Interviewer: How does an antibody grip a surface where positive and negative side chains sit side by side? That is the problem posed by this winged helix-turn-helix transcriptional regulator from a Candidatus Diapherotrites archaeon.

The target is: MKADSSVSYHRCFEVLSNPLRLKIISELRKNPKTVLGLVDSLHEEQSKISHALQVLRECRFVDVERKGKGRIYSISENFGKMRARSGILDAIAFYKQNVCRVCSKEHGA

The starting antibody Fv is: VH: QVQLQQSGTELKKPGASVKISCKATGYNFPFSWFEWIKQRPGHGLEWIGEILAEDGDTNYNENFKGKATFTANTSSNTVYMQLSSLTSEDSAVYYCARREIGRKRPYWGQGTLVTVSA VL: DIVMTQSQKFMSTSVGDRVSVTCKASQNVYYGNAWYQEKPGQSPKTLIYSGTLRSSGVPDRFTGSASGTDFTLTITNVQSEDLAEYFCQQRDSEVYTFGGGTKLEIK

Predicted complex (target, then binder):
């Protein structure tokens, strides 16, 4: 079970290697948005946006919270702090410990 | 950084209502949730609910619906909580706490003591 | 609602020690929990948010961690100023519920 944690990383990088998901991340870096706000900004089908958000949420790239009867999405705080790292390998290590739900669960989160 | 100023101590009779305020001083954030938390001695902390100051959207703990009502004055970045039909069980310190949308790091106000006695 | 349980209401420790305050959630908390410190005569202060992130100005000796639904605040090299009540909280559900609190005494 104690596999090399660098092997687990590729799943979360696969999440990021998708054009729509990267566009969503770009939009949410500007400010939090609802699904409809993302539909309006990105001109994509709502079902595609919702599915992409679910995948991003499961890997903790984004968080969701209630706003009235709806949902508003934002860059997760853990992922947001990733950019403060001094290099790519340090950023990967931070992501493993603080962002990736798969790696965090495996290490007792 | 962000400072919250709550209104002062309230002494009330059972059956009355009370309205307490929470104002963000120093500067104004465009999208801030203000949360309300109740603390009775020996009972820990209870989350009452939250209001988004800019548009008045609210989320209430069901246990406080009908007891607590939130309002906001968005131009002054001030939010209010009204407690109705006060009983001795409403005697507590009430905190407001401020966070931005998407953030889970609230900054707490100094608290407002409400005492309900006959 | 997600119930947060802090089974230890009181704990005692000594300066320089390592202590762990625990909190159990009744179900998964996917966005991480928070820990708050309430010192005598002061309002609560956010220590840990989103599971592991330290709030600004919080010393490195405070660490948040999780194992499944069990959440732990670890304080190493305990100092006399750590005398406080510690609360966990979840923010996953519609109601952001707190644990019942753990009072830490410093001998």

Designer: All structures and binding effects here are computed, not measured. Numbering is sequential along each chain. Antibody residues carry VH or VL, and the rest belong to the target.

Interviewer: What comes of VH Trp33Tyr, VH Arg103Lys and VL Tyr30Glu? The original residues rest against Lys67, Glu77 and Arg101, respectively.

Designer: The mutant comes out behind the starting design, our reference, in the prediction. It has no reliable pose, so the cause is unclear, though shrinking or removing aromatic rings may cost packing.

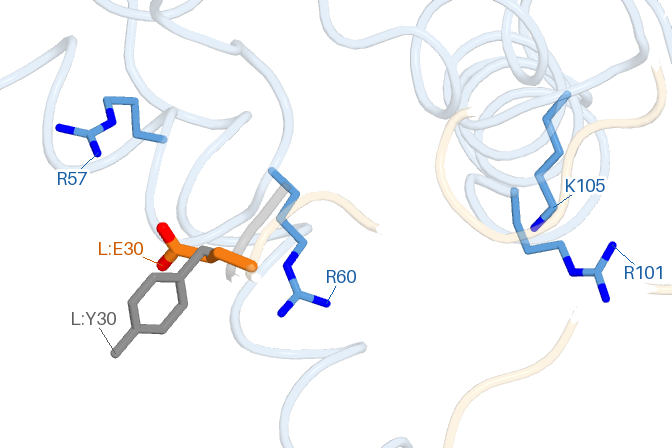
VL Tyr30Glu is shown near target Arg101, with the old side chain gray, the new one orange and target residues blue. Dashes in these pictures mark polar contacts in a single prediction; the text goes by what most predictions agree on, which may be fewer bonds.

Interviewer: And VH Arg105Gly, VL Tyr31Phe and VL Glu94Asp? The arginine grazes Glu77, the tyrosine hydrogen-bonds to Arg57 and Arg60 and touches Asp63, and the glutamate pairs with Arg66.

Designer: This is expected to be a much weaker binder. Its placement is uncertain. The missing hydroxyl or a floppier loop could matter, but neither is tested alone.

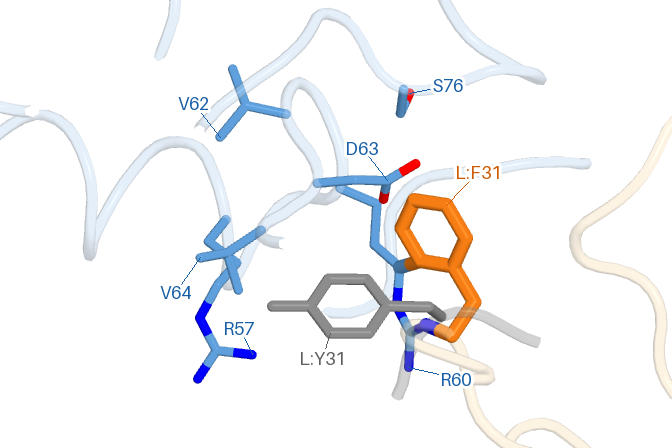
VL Tyr31Phe is shown with target Arg57, Arg60 and Asp63.

Interviewer: Suppose that tyrosine changes through VL Tyr31Arg, alongside VL Leu53Ile and VL Tyr96His? The leucine lies against Glu77, Asn78 and Lys81, while VL Tyr96 has no steady contact.

Designer: That is computed to be strongly unfavorable, with no dependable pose. An arginine beside Arg57 and Arg60 might be repelled.

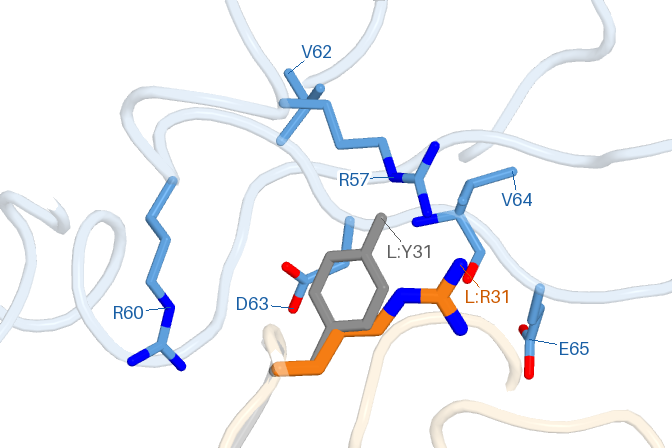
VL Tyr31Arg is overlaid on the reference pose near target Arg57, Arg60 and Asp63.

Interviewer: What about VH Asp57Gln, VL Tyr30Trp and VL Tyr49Val? The aspartate forms a salt bridge with Lys67, VL Tyr30 meets Arg101, and the framework's VL Tyr49 touches Glu77 and hydrogen-bonds to Lys81.

Designer: A weaker binder is expected. The new contacts are unresolved, but glutamine lacks the charge for that bridge, and valine cannot supply tyrosine's hydrogen bond.

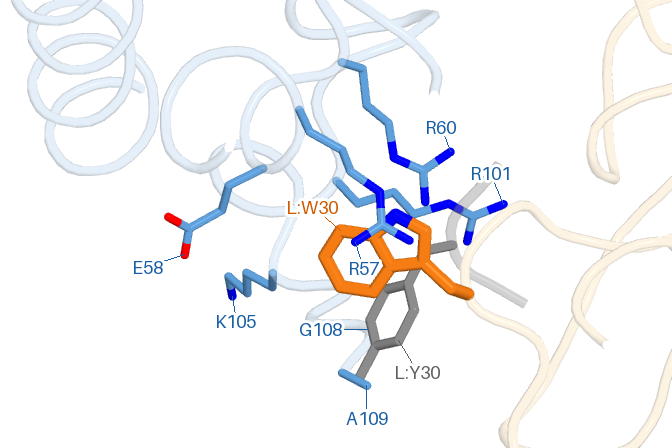
VL Tyr30Trp is shown with target Arg60, Arg101 and Lys105.

Interviewer: Take VH Phe34Met, which has no steady target contact, with VL Tyr30Gln, beside Arg101.

Designer: The pair comes out far behind in the prediction and finds no clear placement. The phenylalanine might support its loop from within, but the contacts offer no explanation.

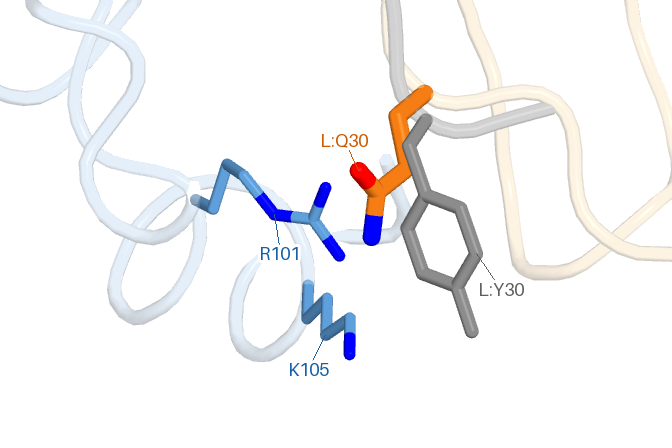
VL Tyr30Gln is overlaid on the reference pose near target Arg101 and Lys105.

Interviewer: How about VH Arg99Lys, VH Ile101Leu and VL Tyr31Ser? In CDR-H3, the arginine pairs with Glu65 and the isoleucine nestles against Pro32 and Ile72. The tyrosine meets Arg57, Arg60 and Asp63.

Designer: These are computed to be very unfavorable, leaving no trustworthy pose. Even conservative replacements alter reach and branching, which may matter in this loop.

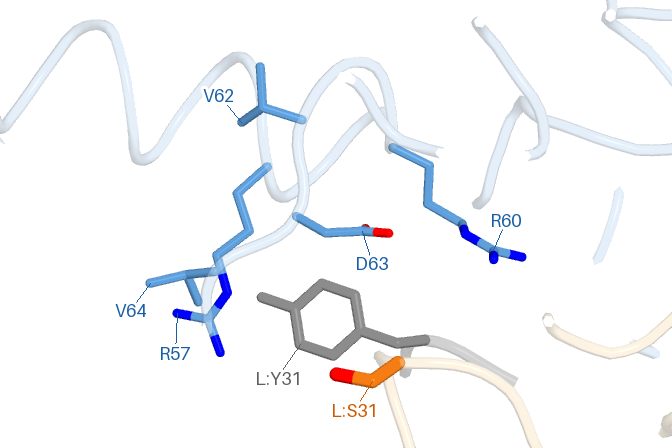
VL Tyr31Ser is overlaid on the reference pose near target Arg57, Arg60 and Asp63.

Interviewer: And VH Asp55His, VH Asn59Asp and VH Gly102Ala? The aspartate pairs with Lys67, the asparagine touches Arg66, and the glycine's backbone hydrogen-bonds to Glu65.

Designer: The mutant is expected to be a far weaker binder. Without a settled pose, I can only suspect the lost charge beside Lys67 or crowding where the glycine sits.

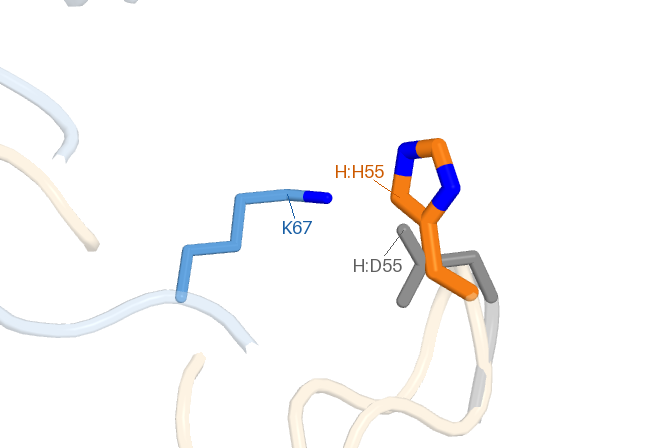
VH Asp55His is overlaid on the reference pose beside target Lys67.

Interviewer: What happens with VH Lys104His and VL Gly32Lys? The old lysine's backbone hydrogen-bonds to Glu77, and the glycine just brushes Arg60.

Designer: This comes out ahead in the prediction and becomes the reference. Histidine keeps the backbone bond, and the new lysine lightly meets Arg60, Asp63 and Val64. VL Tyr31 loses its Arg57 bond and Asp63 packing, and VL Tyr49 its Lys81 bond. Positive charge near Asp63 may help, but the contacts don't clearly explain the gain.

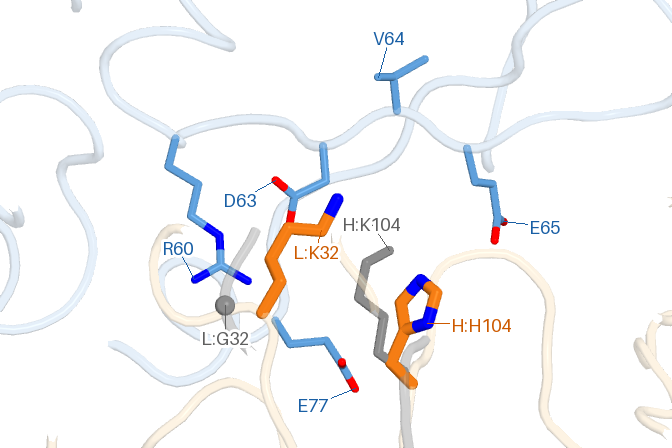
VH Lys104His and VL Gly32Lys are shown with target Arg60, Asp63, Val64 and Glu77.

Interviewer: From there, consider VH Asp57Glu, VH Asn59Tyr and VL Tyr31Lys. The aspartate pairs with Lys67, the asparagine now hydrogen-bonds to Arg66, and the tyrosine contacts Arg60, Gln97 and Ser104.

Designer: They are computed to be highly unfavorable. No convincing pose emerges, perhaps because longer side chains fit poorly against Arg66 and Lys67.

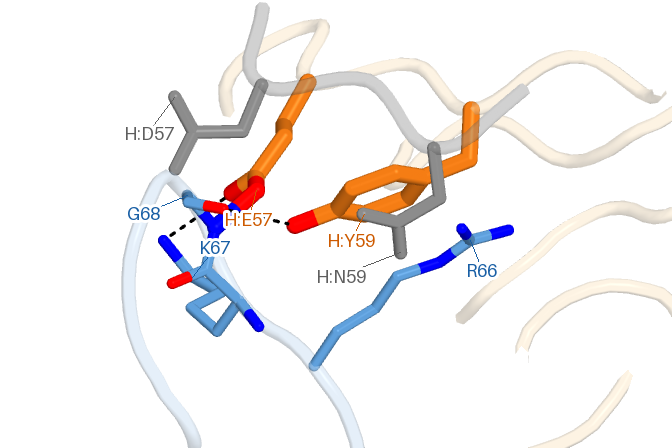
VH Asn59Tyr and VH Asp57Glu are shown with target Arg66 and Lys67.

Interviewer: What of VH Asp55Tyr and VH Gly102Arg, at the Lys67 salt bridge and the backbone bond to Glu65?

Designer: A much weaker binder is expected, with its contacts undetermined. These positions again change together, so the acid, the glycine's small size or both could be important.

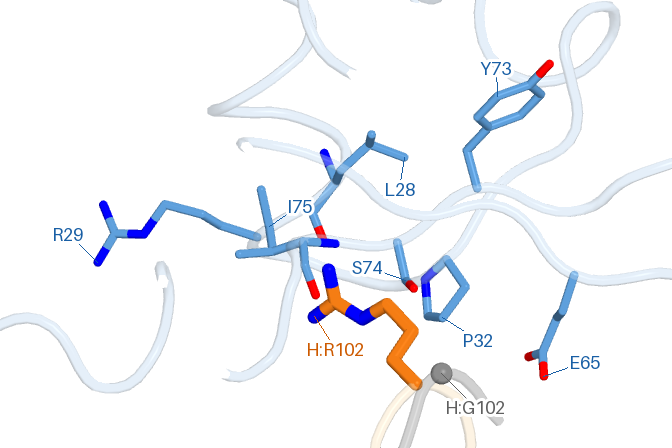
VH Gly102Arg is overlaid on the reference pose near target Pro32, Glu65 and Ser74.

Interviewer: And VH Asp55Glu, VH Arg99Lys and VL Tyr31Trp? The first two keep the charges facing Lys67 and Glu65, and the third enlarges the ring by Arg60, Gln97 and Ser104.

Designer: In the prediction, this comes out far behind, with no reliable placement. Salt bridges may need the right geometry as well as charge, or tryptophan may be too bulky.

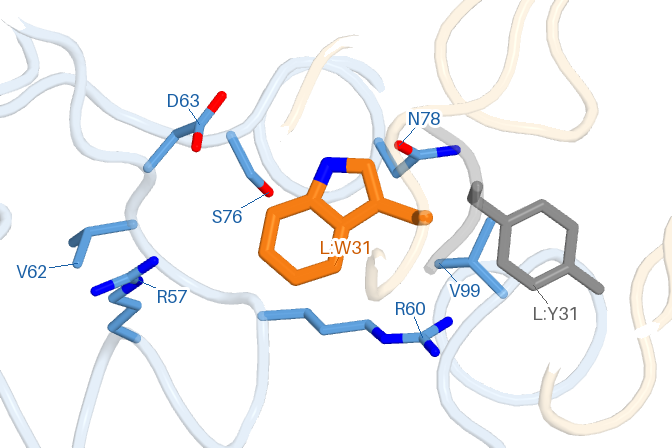
VL Tyr31Trp is shown with target Arg57, Arg60 and Asn78.

Interviewer: What if VH Arg103Lys, VL Tyr30Gln and VL Glu94Asp come together? The arginine touches Glu77, the tyrosine meets Arg101 and bonds through its backbone to Arg60, and the glutamate bridges Arg66 and Arg71.

Designer: This is expected to be a stronger binder, and it becomes the reference. Lysine still touches Glu77, glutamine keeps the backbone bond but leaves Arg101, and aspartate lies against Arg66, keeping only that bridge. VH Trp33 gains a hydrogen bond to Glu65, and VH Asp57 adds packing against Lys67, suggesting a closer fit along that strand. Each edit also appears in an earlier losing mutant, so a group's result cannot judge its members.

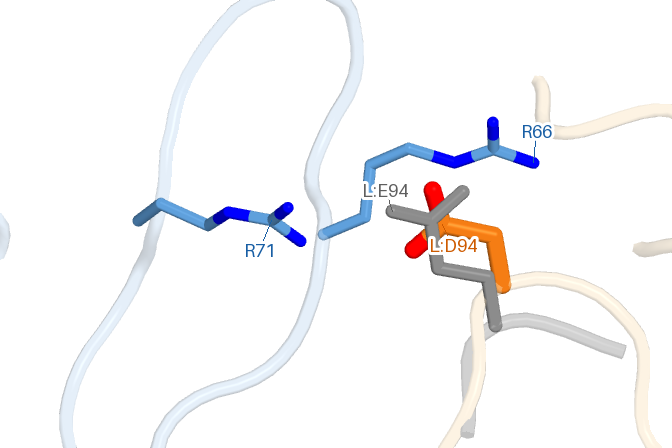
VL Glu94Asp is shown with target Arg66 and Arg71.

Interviewer: How do VH Ser32Val, VL Tyr31Leu and VL Asn33Val fare? Only the tyrosine has steady contacts, now against Arg60 and Arg101.

Designer: They are computed to be favorable, and all enter the reference. Leucine keeps the Arg60 packing, neither valine steadily touches the target, and VL Ser50 gains a hydrogen bond to Arg60. The valines may shape their loops, and in this setting the aromatic ring seems dispensable.

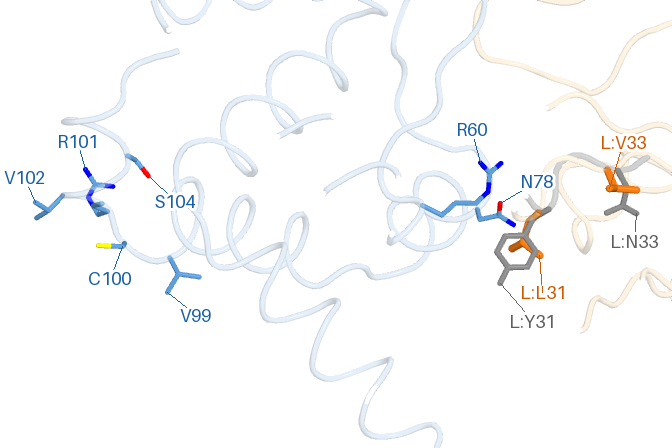
VL Tyr31Leu and VL Asn33Val are shown with target Arg60 and Arg101.

Interviewer: Consider VH His104Pro, VL Asp92Tyr and VL Tyr96Lys. The histidine hydrogen-bonds to Glu65 and, by its backbone, Glu77. The aspartate pairs with Arg57, and the tyrosine skims Glu65.

Designer: That mutant comes out far behind in the prediction. Proline only grazes Glu77, and the other new residues hold no steady contact. VL Gln30 gains packing against Arg60, but VL Leu31 loses it, and VL Lys32 loses its Asp63 packing and Val64 backbone bond. Proline's inability to donate hydrogen bonds and the missing Arg57 bridge are plausible causes.

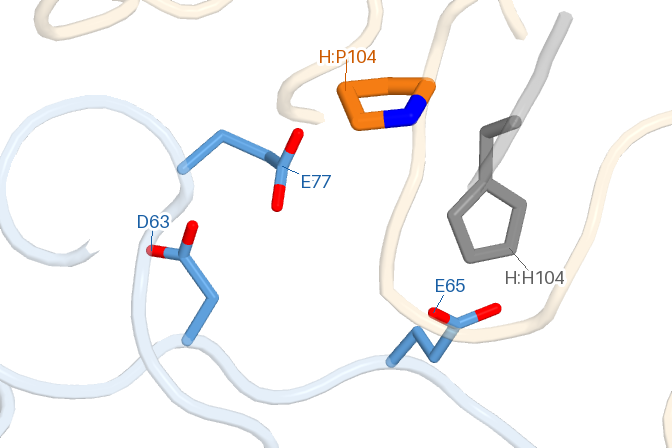
VH His104Pro is shown with target Asp63, Glu65 and Glu77.

Interviewer: And VH Trp33Arg, VL Ser50Thr and VL Asp94Glu? The tryptophan contacts Glu65 and Lys67, the serine hydrogen-bonds to Arg60, Glu77 and Asn78, and the aspartate pairs with Arg66.

Designer: The set is computed to be unfavorable. Arginine bridges to Glu65 and bonds to Arg66's backbone, threonine touches Glu77 but bonds only to Asn78, and glutamate hardly meets Arg66. VH Asp57 loses its Lys67 bridge, while VH Asn59 and VH His104 give up bonds to Arg66's backbone and Glu65. The new contacts apparently fail to repay those losses.

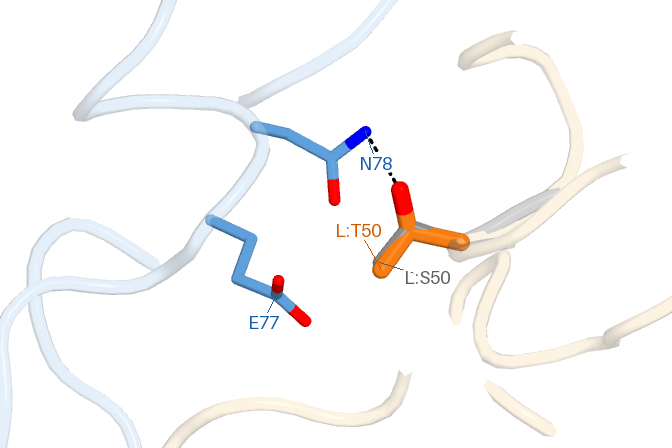
VL Ser50Thr is shown near target Glu77 and Asn78, with the reference overlaid on the mutant's pose.

Interviewer: What about VL Tyr49Trp and VL Leu53Met? Both old residues rest against Glu77, and the leucine also against Lys81.

Designer: This is expected to be a weaker binder. Tryptophan retains Glu77, and methionine only Lys81. VH Phe31 picks up Asn31 and Pro32 on the target, but VH His104 loses its Glu65 and Glu77 bonds, and VL Leu31 its Arg60 packing. The replacements may shift how the antibody sits.

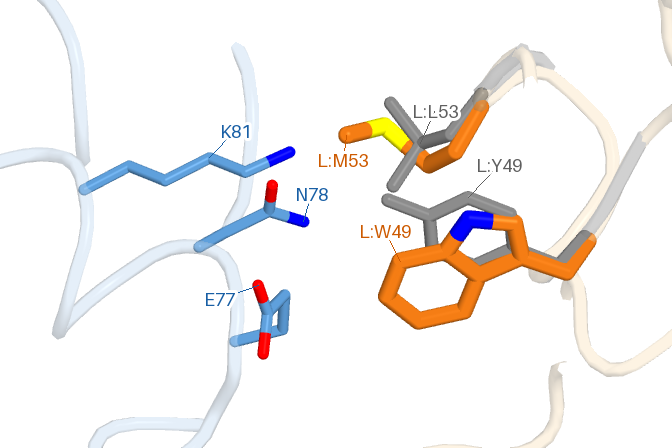
VL Leu53Met and VL Tyr49Trp are shown near target Glu77 and Lys81, with the reference overlaid on the mutant's pose.

Interviewer: Which design is best overall?

Designer: The one combining Ser32Val, Arg103Lys and Lys104His in VH with Tyr30Gln, Tyr31Leu, Gly32Lys, Asn33Val and Glu94Asp in VL. It is expected to be a much stronger binder than the start, with moderate confidence in the modelled interface.

Its sequence is: VH: QVQLQQSGTELKKPGASVKISCKATGYNFPFVWFEWIKQRPGHGLEWIGEILAEDGDTNYNENFKGKATFTANTSSNTVYMQLSSLTSEDSAVYYCARREIGKHRPYWGQGTLVTVSA VL: DIVMTQSQKFMSTSVGDRVSVTCKASQNVQLKVAWYQEKPGQSPKTLIYSGTLRSSGVPDRFTGSASGTDFTLTITNVQSEDLAEYFCQQRDSDVYTFGGGTKLEIK

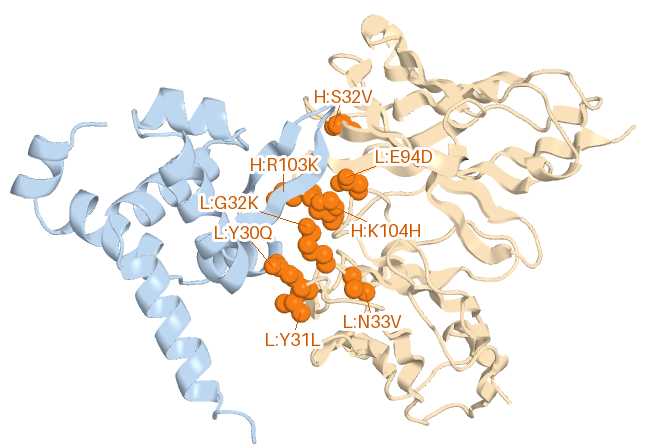
The final complex shows the target in pale blue and the binder in pale orange, with changed side chains as orange spheres.

Interviewer: So what does this target want from a binder?

Designer: The predictions favor matching its charges locally. Along the strand, VH Asp55 and VH Asp57 meet Lys67, VL Asp94 meets Arg66, VH Arg99 meets Glu65, and VL Lys32 meets Asp63. On the helix, VL Asp92 pairs with Arg57.

They also favor hydrogen bonds to Glu65 from VH Trp33, VH His104 and the backbone of VH Gly102, with small polar side chains at VH Asn59 for Arg66 and VL Ser50 for Arg60 and Glu77. Nonpolar packing comes from VH Ile101 against Pro32 and Ile72, VL Leu31 against Arg60, and VL Tyr49 and VL Leu53 against Glu77.

They discourage removing the paired acids, adding bulk at these contacts and putting proline at VH position 104. Because every mutant combines edits, each preference remains an inference.